Side-chain changes in a minibinder modelled against a THAP-type domain-containing protein

The target was a THAP-type domain-containing protein from Bilateria.

Target sequence: MVKRCAHGVCKSDTRYPERLSGGVVFFPFPKPKTQRERCLQWIKQCGRPHSQLNESNITKHKYVCSKHFMNGKPTPEFPNPVNAVQGPNPAKEKLGGCRKSPKKR

Starting binder sequence: SKSLKELLDEFDDRMYNIIDLNDKAEAMRRLRRLARRYKRLAGDGLRAYIEKNAADMKDMFEDLGLNFERVRRAARQQ

Structure prediction before any mutation:
Amino acid sequence: MVKRCAHGVCKSDTRYPERLSGGVVFFPFPKPKTQRERCLQWIKQCGRPHSQLNESNITKHKYVCSKHFMNGKPTPEFPNPVNAVQGPNPAKEKLGGCRKSPKKR
Amino acid sequence: SKSLKELLDEFDDRMYNIIDLNDKAEAMRRLRRLARRYKRLAGDGLRAYIEKNAADMKDMFEDLGLNFERVRRAARQQ
């Protein structure tokens, strides 16, 4: 069967290899009955309307692709995908090197 | 002007969006209507596609509380 990313408006889909450049892979959702809290966190971060993505429609055929994880996969440090509405933490995007000195005019 | 592959990809995209609906009766109405529409557009190409994927589609529909056989029939005859 086809694997489709459930995250936000992502179009990653195994039917279209051109959308998977850079080695995109797919991770199944945590099981809603045995890993309920993790499952709900993934649903929350995907940022889709609950009428479209919710606990009752999470099956073994639901995925989030690697593009949406801080390290390209779920890890103990970053087990959830980034938020589709807010993206990565904005305060962390511009660390150090590109930032202007705050005291200069 | 759409190829058979393009029509079947459209069918899949729309099917995947419909199967996630919480309202299972509405999902089934939309799925049957989708199958009838794409039977008109793709002819026996749709039927063959559904039969090729029938085991996987049935498994997915059953996980979601949906009736695959009604969609399969709509693609064959309607």
């Amino acid at each position: 069967m086809v694997k489709r990313c459930a995250h936000g408006v992502c179009k990653s889909d195994t039917r279209y290899p051109e959308r998977l450049s850079g080695g995109v892979v797919f991770f199944p959702f945590p099981k809603p009955k045995t890993q309920r809290e993790r499952c709900l966190q993934w649903i929350k971060q995907c940022g889709r309307p609950h009428s479209q993505l919710n606990e009752s429609n999470i099956t073994k055929h639901k995925y989030v692709c690697s593009k949406h994880f801080m390290n390209g996969k779920p890890t103990p440090e970053f087990p959830n995908p980034v938020n589709a509405v807010q993206g990565p933490n904005p305060a962390k995007e511009k660390l150090g090197g590109c930032r202007k000195s705050p005291k200069k005019r | 002007s759409k190829s058979l592959k393009e029509l079947l990809d459209e069918f899949d995209d729309r099917m995947y969006n419909i199967i996630d609906l919480n309202d299972k009766a509405e999902a089934m109405r939309r799925l049957r209507r989708l199958a009838r529409r794409y039977k008109r557009l793709a002819g026996d190409g749709l039927r063959a596609y559904i039969e090729k994927n029938a085991a996987d589609m049935k498994d997915m529909f059953e996980d979601l509380g949906l009736n695959f056989e009604r969609v399969r029939r709509a693609a064959r005859q309607q």

All structures and outcomes were computed rather than measured, so every statement about binding is a prediction drawn from a modelled interface.

The first round made the change Asp59Glu in the binder's third helix, and the variant ranked about level with the starting design, which remained the incumbent. Asp59 had formed a salt bridge with target Lys60 and a hydrogen bond to target His61. The longer glutamate kept the bridge and lay against the lysine, but the hydrogen bond disappeared, as did the bridge from binder Asp63 to that lysine. The added packing may have offset these losses.

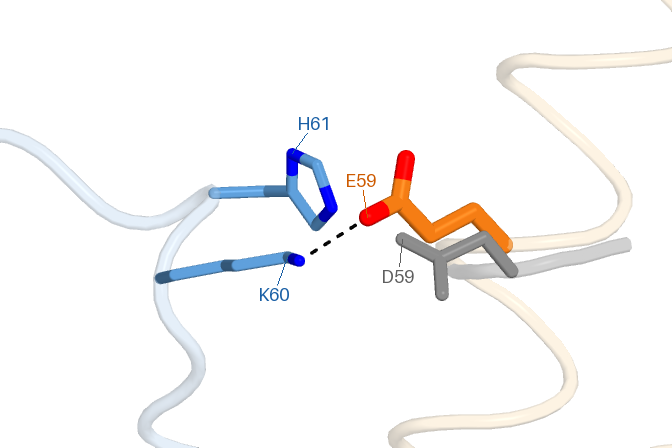
Asp59Glu beside target Lys60 and His61, with the old side chain in gray, the new one in orange and target residues in blue. Each close-up shows one of several predicted models, with close polar atoms joined by dashes; some don't hold up in repeat predictions, and the text doesn't count them.

Asp13Glu, in the first helix, ranked worse than the incumbent. Binder Asp13 had paired with target Arg15 while lying near the like charge of the target's own Asp13. The variant could not be placed reliably on the target, so its contacts were unknown. Since the charge was conserved, the extra length may have suited this mixed-charge site poorly.

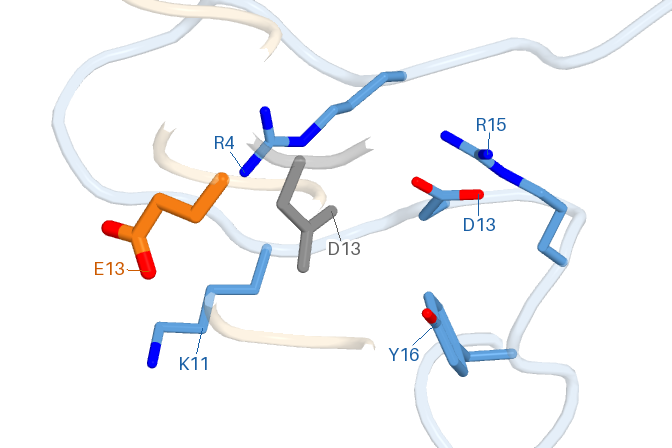
Asp13Glu with target Arg4, Lys11, Asp13, Arg15 and Tyr16.

The third round reversed a charge on the same helix with Asp9Lys, which was predicted to be very harmful. Asp9 had made a backbone hydrogen bond with target Arg15, and had both hydrogen-bonded to and rested against target Tyr16. No dependable arrangement emerged for the variant. Lysine cannot accept hydrogen bonds as a carboxylate does, and the nearby arginine would probably repel it.

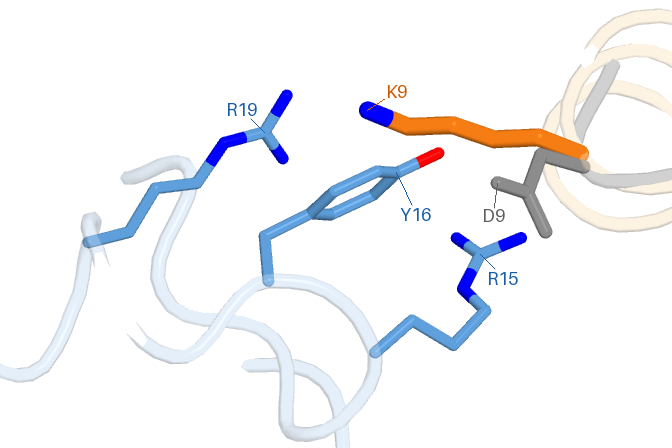
Asp9Lys, overlaid on the earlier design's pose, with target Arg15, Tyr16 and Arg19.

Leu64Pro, in the third helix, underperformed by a wide margin in silico. The leucine had made nonpolar contact with target Thr59, whereas the position of the proline variant was uncertain. Proline lacks the amide hydrogen needed for helical hydrogen bonding, so the change may have distorted the helix as well as removing that contact.

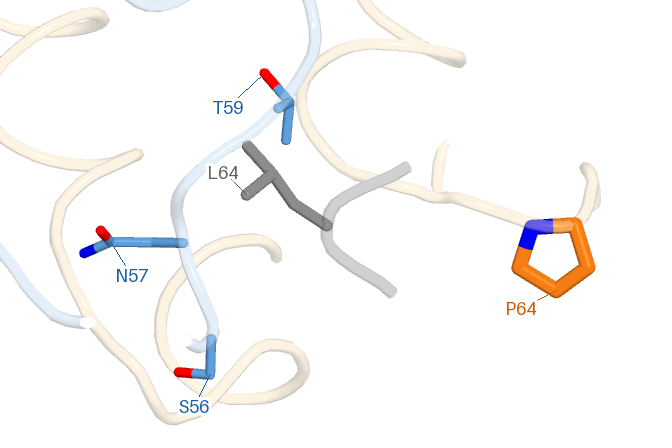
Leu64Pro, superposed on the earlier design's pose, with target Ser56, Asn57 and Thr59.

In round five, Asp56Pro placed a proline earlier in that helix and ranked worse. Asp56 had lain against target Met1, and the modelling gave no trustworthy picture of its replacement. Backbone strain was again a plausible cause, although it could not be separated from the loss of the aspartate side chain.

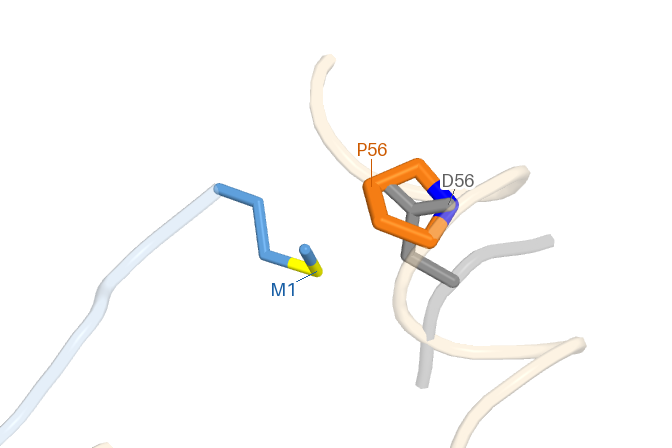
Asp56Pro next to target Met1.

With Asp59His, the design ranked far worse than the incumbent. No reliable complex was obtained to show what replaced the aspartate's links to target Lys60 and His61. Histidine is bulkier and mostly uncharged at neutral pH, and the earlier tolerance of glutamate suggested that the missing negative charge mattered.

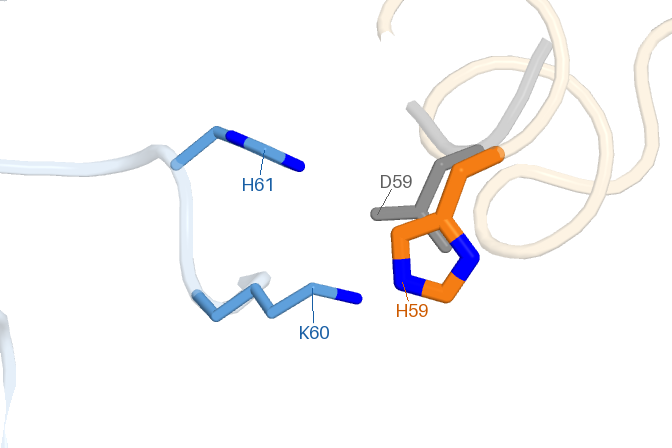
Asp59His, laid onto the earlier design's pose, with target Lys60 and His61.

One helical turn further along, Asp63Thr was predicted to be harmful. Asp63 had packed against target Thr59 and formed a salt bridge with target Lys60; the threonine's contacts could not be established. A neutral side chain cannot supply that bridge, and threonine's branching close to the backbone is unfavorable in helices, so either property could have contributed.

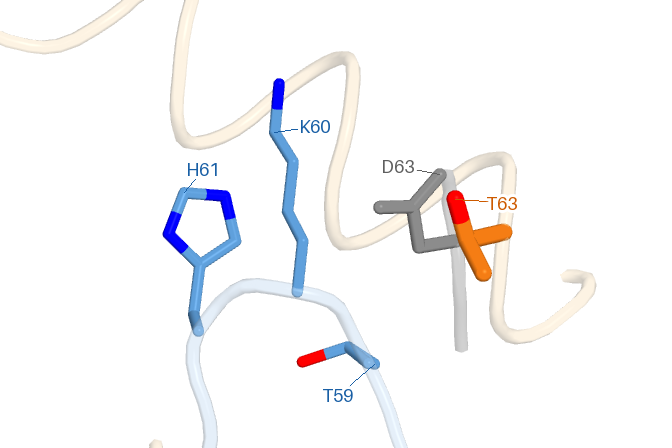
Asp63Thr with target Thr59, Lys60 and His61.

Round eight tested Met60Ile, also in the third helix, and the variant underperformed in silico. Binder Met60 had fitted against target Met1 and His61, but the isoleucine design had no well-defined placement. Both residues are hydrophobic, which pointed to shape as the cause: a shorter, branched side chain may not reach where flexible methionine does.

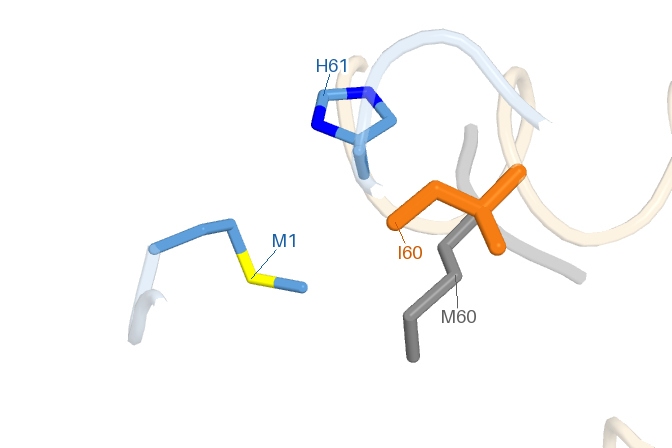
Met60Ile alongside target Met1 and His61.

Asn22Ser, in the loop after the first helix, was predicted to be harmless but brought no gain and was not kept. The asparagine had hydrogen-bonded to target Asn54 and Ser56, while serine made no persistent contact. Binder Asp9 also ceased to pack against target Tyr16. These interactions apparently contributed little, perhaps because water can satisfy such polar loop residues about as well.

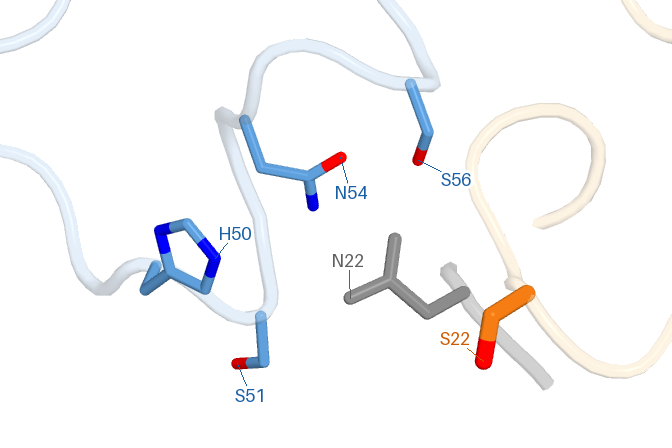
Asn22Ser with target His50, Ser51, Asn54 and Ser56.

The tenth round introduced Asp12His in the first helix and left the ranking essentially unchanged, so the incumbent stood. The aspartate's salt bridge with target Arg15 gave way to packing of the histidine against target Val2 and Arg15, and binder Asp9 took up a bridge to the arginine. An acid at position 12 thus seemed dispensable, possibly because its neighbor could compensate.

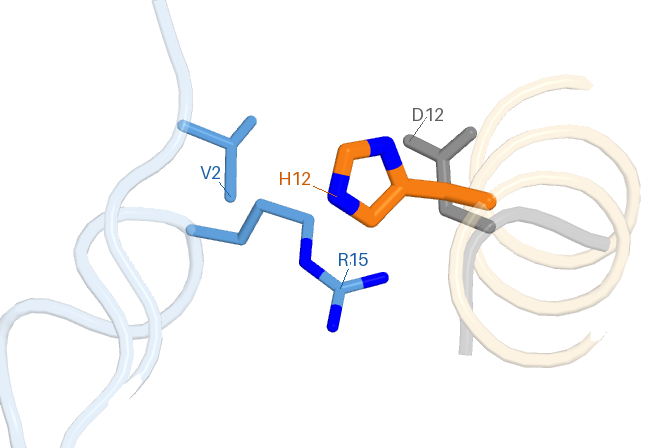
Asp12His beside target Val2 and Arg15.

Asp13Gln ranked worse than the incumbent. A neutral amide would relieve the repulsion from target Asp13 but forfeit the salt bridge with target Arg15, although the variant's modelled position was too uncertain to confirm either effect. Taken with the glutamate result, this suggested that the site favored a side chain as short as aspartate, probably with its charge as well.

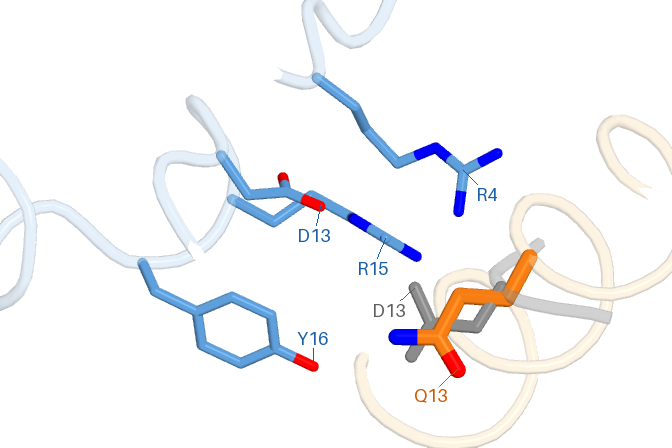
Asp13Gln with target Arg4, Asp13, Arg15 and Tyr16.

In round twelve, Asp59Thr was predicted to be harmful. The resulting complex was poorly defined, but a hydroxyl group could not have reproduced the aspartate's salt bridge with target Lys60. Of the replacements tried here, only glutamate had held level, which supported the inference that position 59 needed a carboxylate.

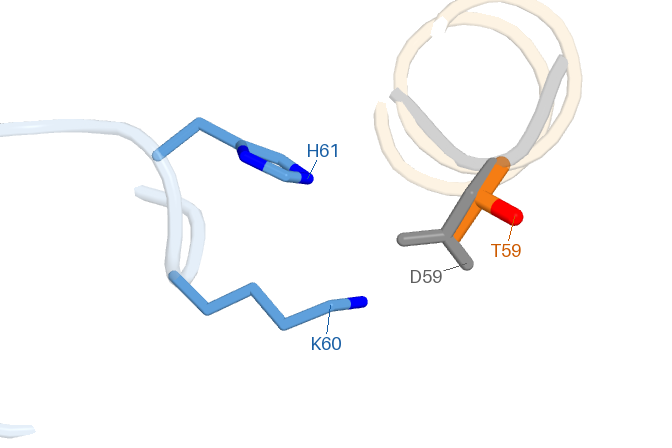
Asp59Thr, overlaid on the earlier design's pose, with target Lys60 and His61.

Asn17Asp, in the first helix, outperformed the starting design in silico and became the incumbent. Asn17 had hydrogen-bonded to target Arg4, yet the aspartate only grazed that residue, and binder Asp9 lost its packing against target Tyr16. The contacts therefore did not explain the gain. Longer-range attraction between the new negative charge and this basic part of the target was one possibility.

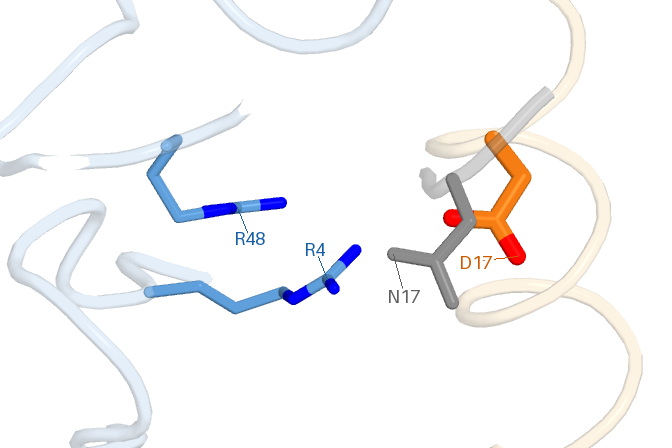
Asn17Asp with target Arg4 and Arg48.

Round fourteen added Asp12Met to the design carrying Asp17; it ranked far better and was carried forward. In the incumbent, Asp12 had only brushed target Val2 and Arg15, no longer forming its original salt bridge. Methionine in turn made just a glancing contact with the arginine, leaving the large gain unexplained by direct interactions. It favors helices more than aspartate or histidine does and may have steadied the first helix, although histidine had been tested before Asp17 was present.

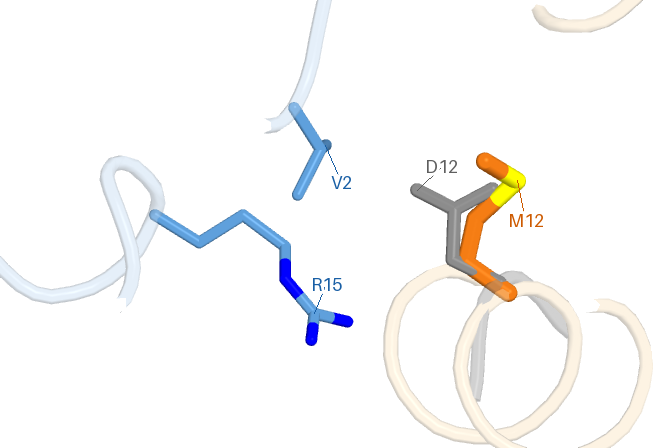
Asp12Met next to target Val2 and Arg15.

Tyr16Met, one turn along the same helix, was predicted to be helpful and joined Asp17 and Met12 in the incumbent. The binder's tyrosine had hydrogen-bonded to the backbone of target Val2 and packed against both that valine and target Arg4. Methionine retained only the contact with Arg4, but binder Asp17 now formed a salt bridge with this arginine. The slimmer, more flexible side chain may have allowed the charged pair to close.

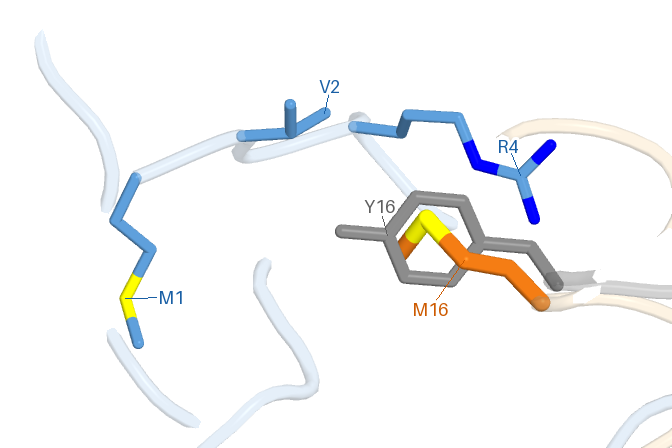
Tyr16Met with target Met1, Val2 and Arg4.

At the same position, Met16Gln underperformed severely in silico and was discarded. Glutamine lay against target Arg4 just as methionine had, so the contacts offered no explanation. The two are similar in length, and both tyrosine and methionine present more nonpolar surface than glutamine, which suggested that the position needed hydrophobic character.

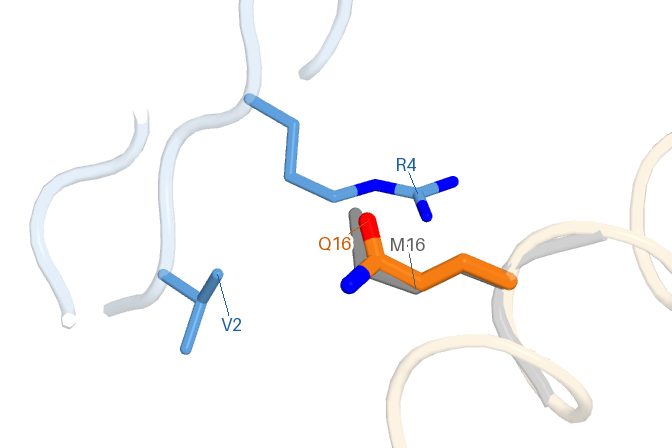
Met16Gln beside target Val2 and Arg4.

The best design overall was that of round fifteen, which combined Asp12Met, Tyr16Met and Asn17Asp. It ranked far better than the starting design, and its interface was predicted with confidence.

Final binder sequence: SKSLKELLDEFMDRMMDIIDLNDKAEAMRRLRRLARRYKRLAGDGLRAYIEKNAADMKDMFEDLGLNFERVRRAARQQ

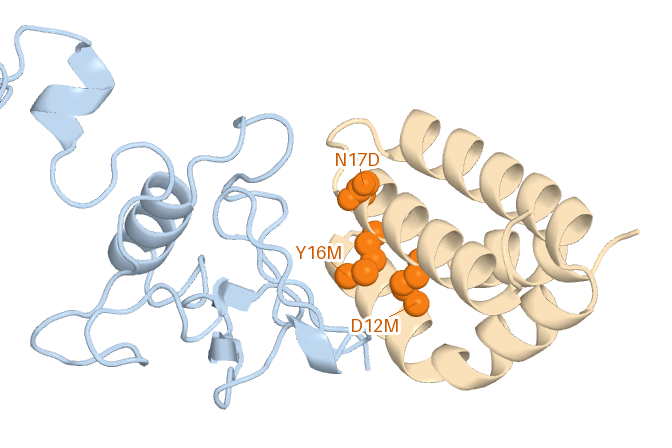
The whole final complex, with the target in pale blue, the binder in pale orange and the side chains that differ from the start as orange spheres.

Taken together, the predictions favored a binder that presented acidic side chains from its first and third helices to basic loops of the target. On the first helix, Asp9 paired with target Arg15 and hydrogen-bonded to target Tyr16, Asp13 bridged to target Arg4 and Arg15, and Asp17 bridged to target Arg4. Binder Asp20 engaged target Asn57 and Lys62, though its importance was never tested. Among these acids, methionine was the preferred residue of those tried at position 16, where it lay against target Arg4, and at position 12, where its benefit may have been indirect. The hydrogen bonds from loop position 22 appeared expendable.

On the third helix, the predictions favored carboxylates at positions 59 and 63 facing target Lys60, with either aspartate or glutamate acceptable at 59. They also favored keeping binder Asp56 against target Met1, Met60 against target His61, and Leu64 against target Asn57 and Thr59. The changes to avoid were a positive charge at 9, a longer side chain at 13, a polar amide at 16, loss of the acid at 59 or 63, branched isoleucine at 60, and proline within the third helix. Most of those variants could not be positioned reliably, so the predicted preferences were clearer than the structural reasons behind them.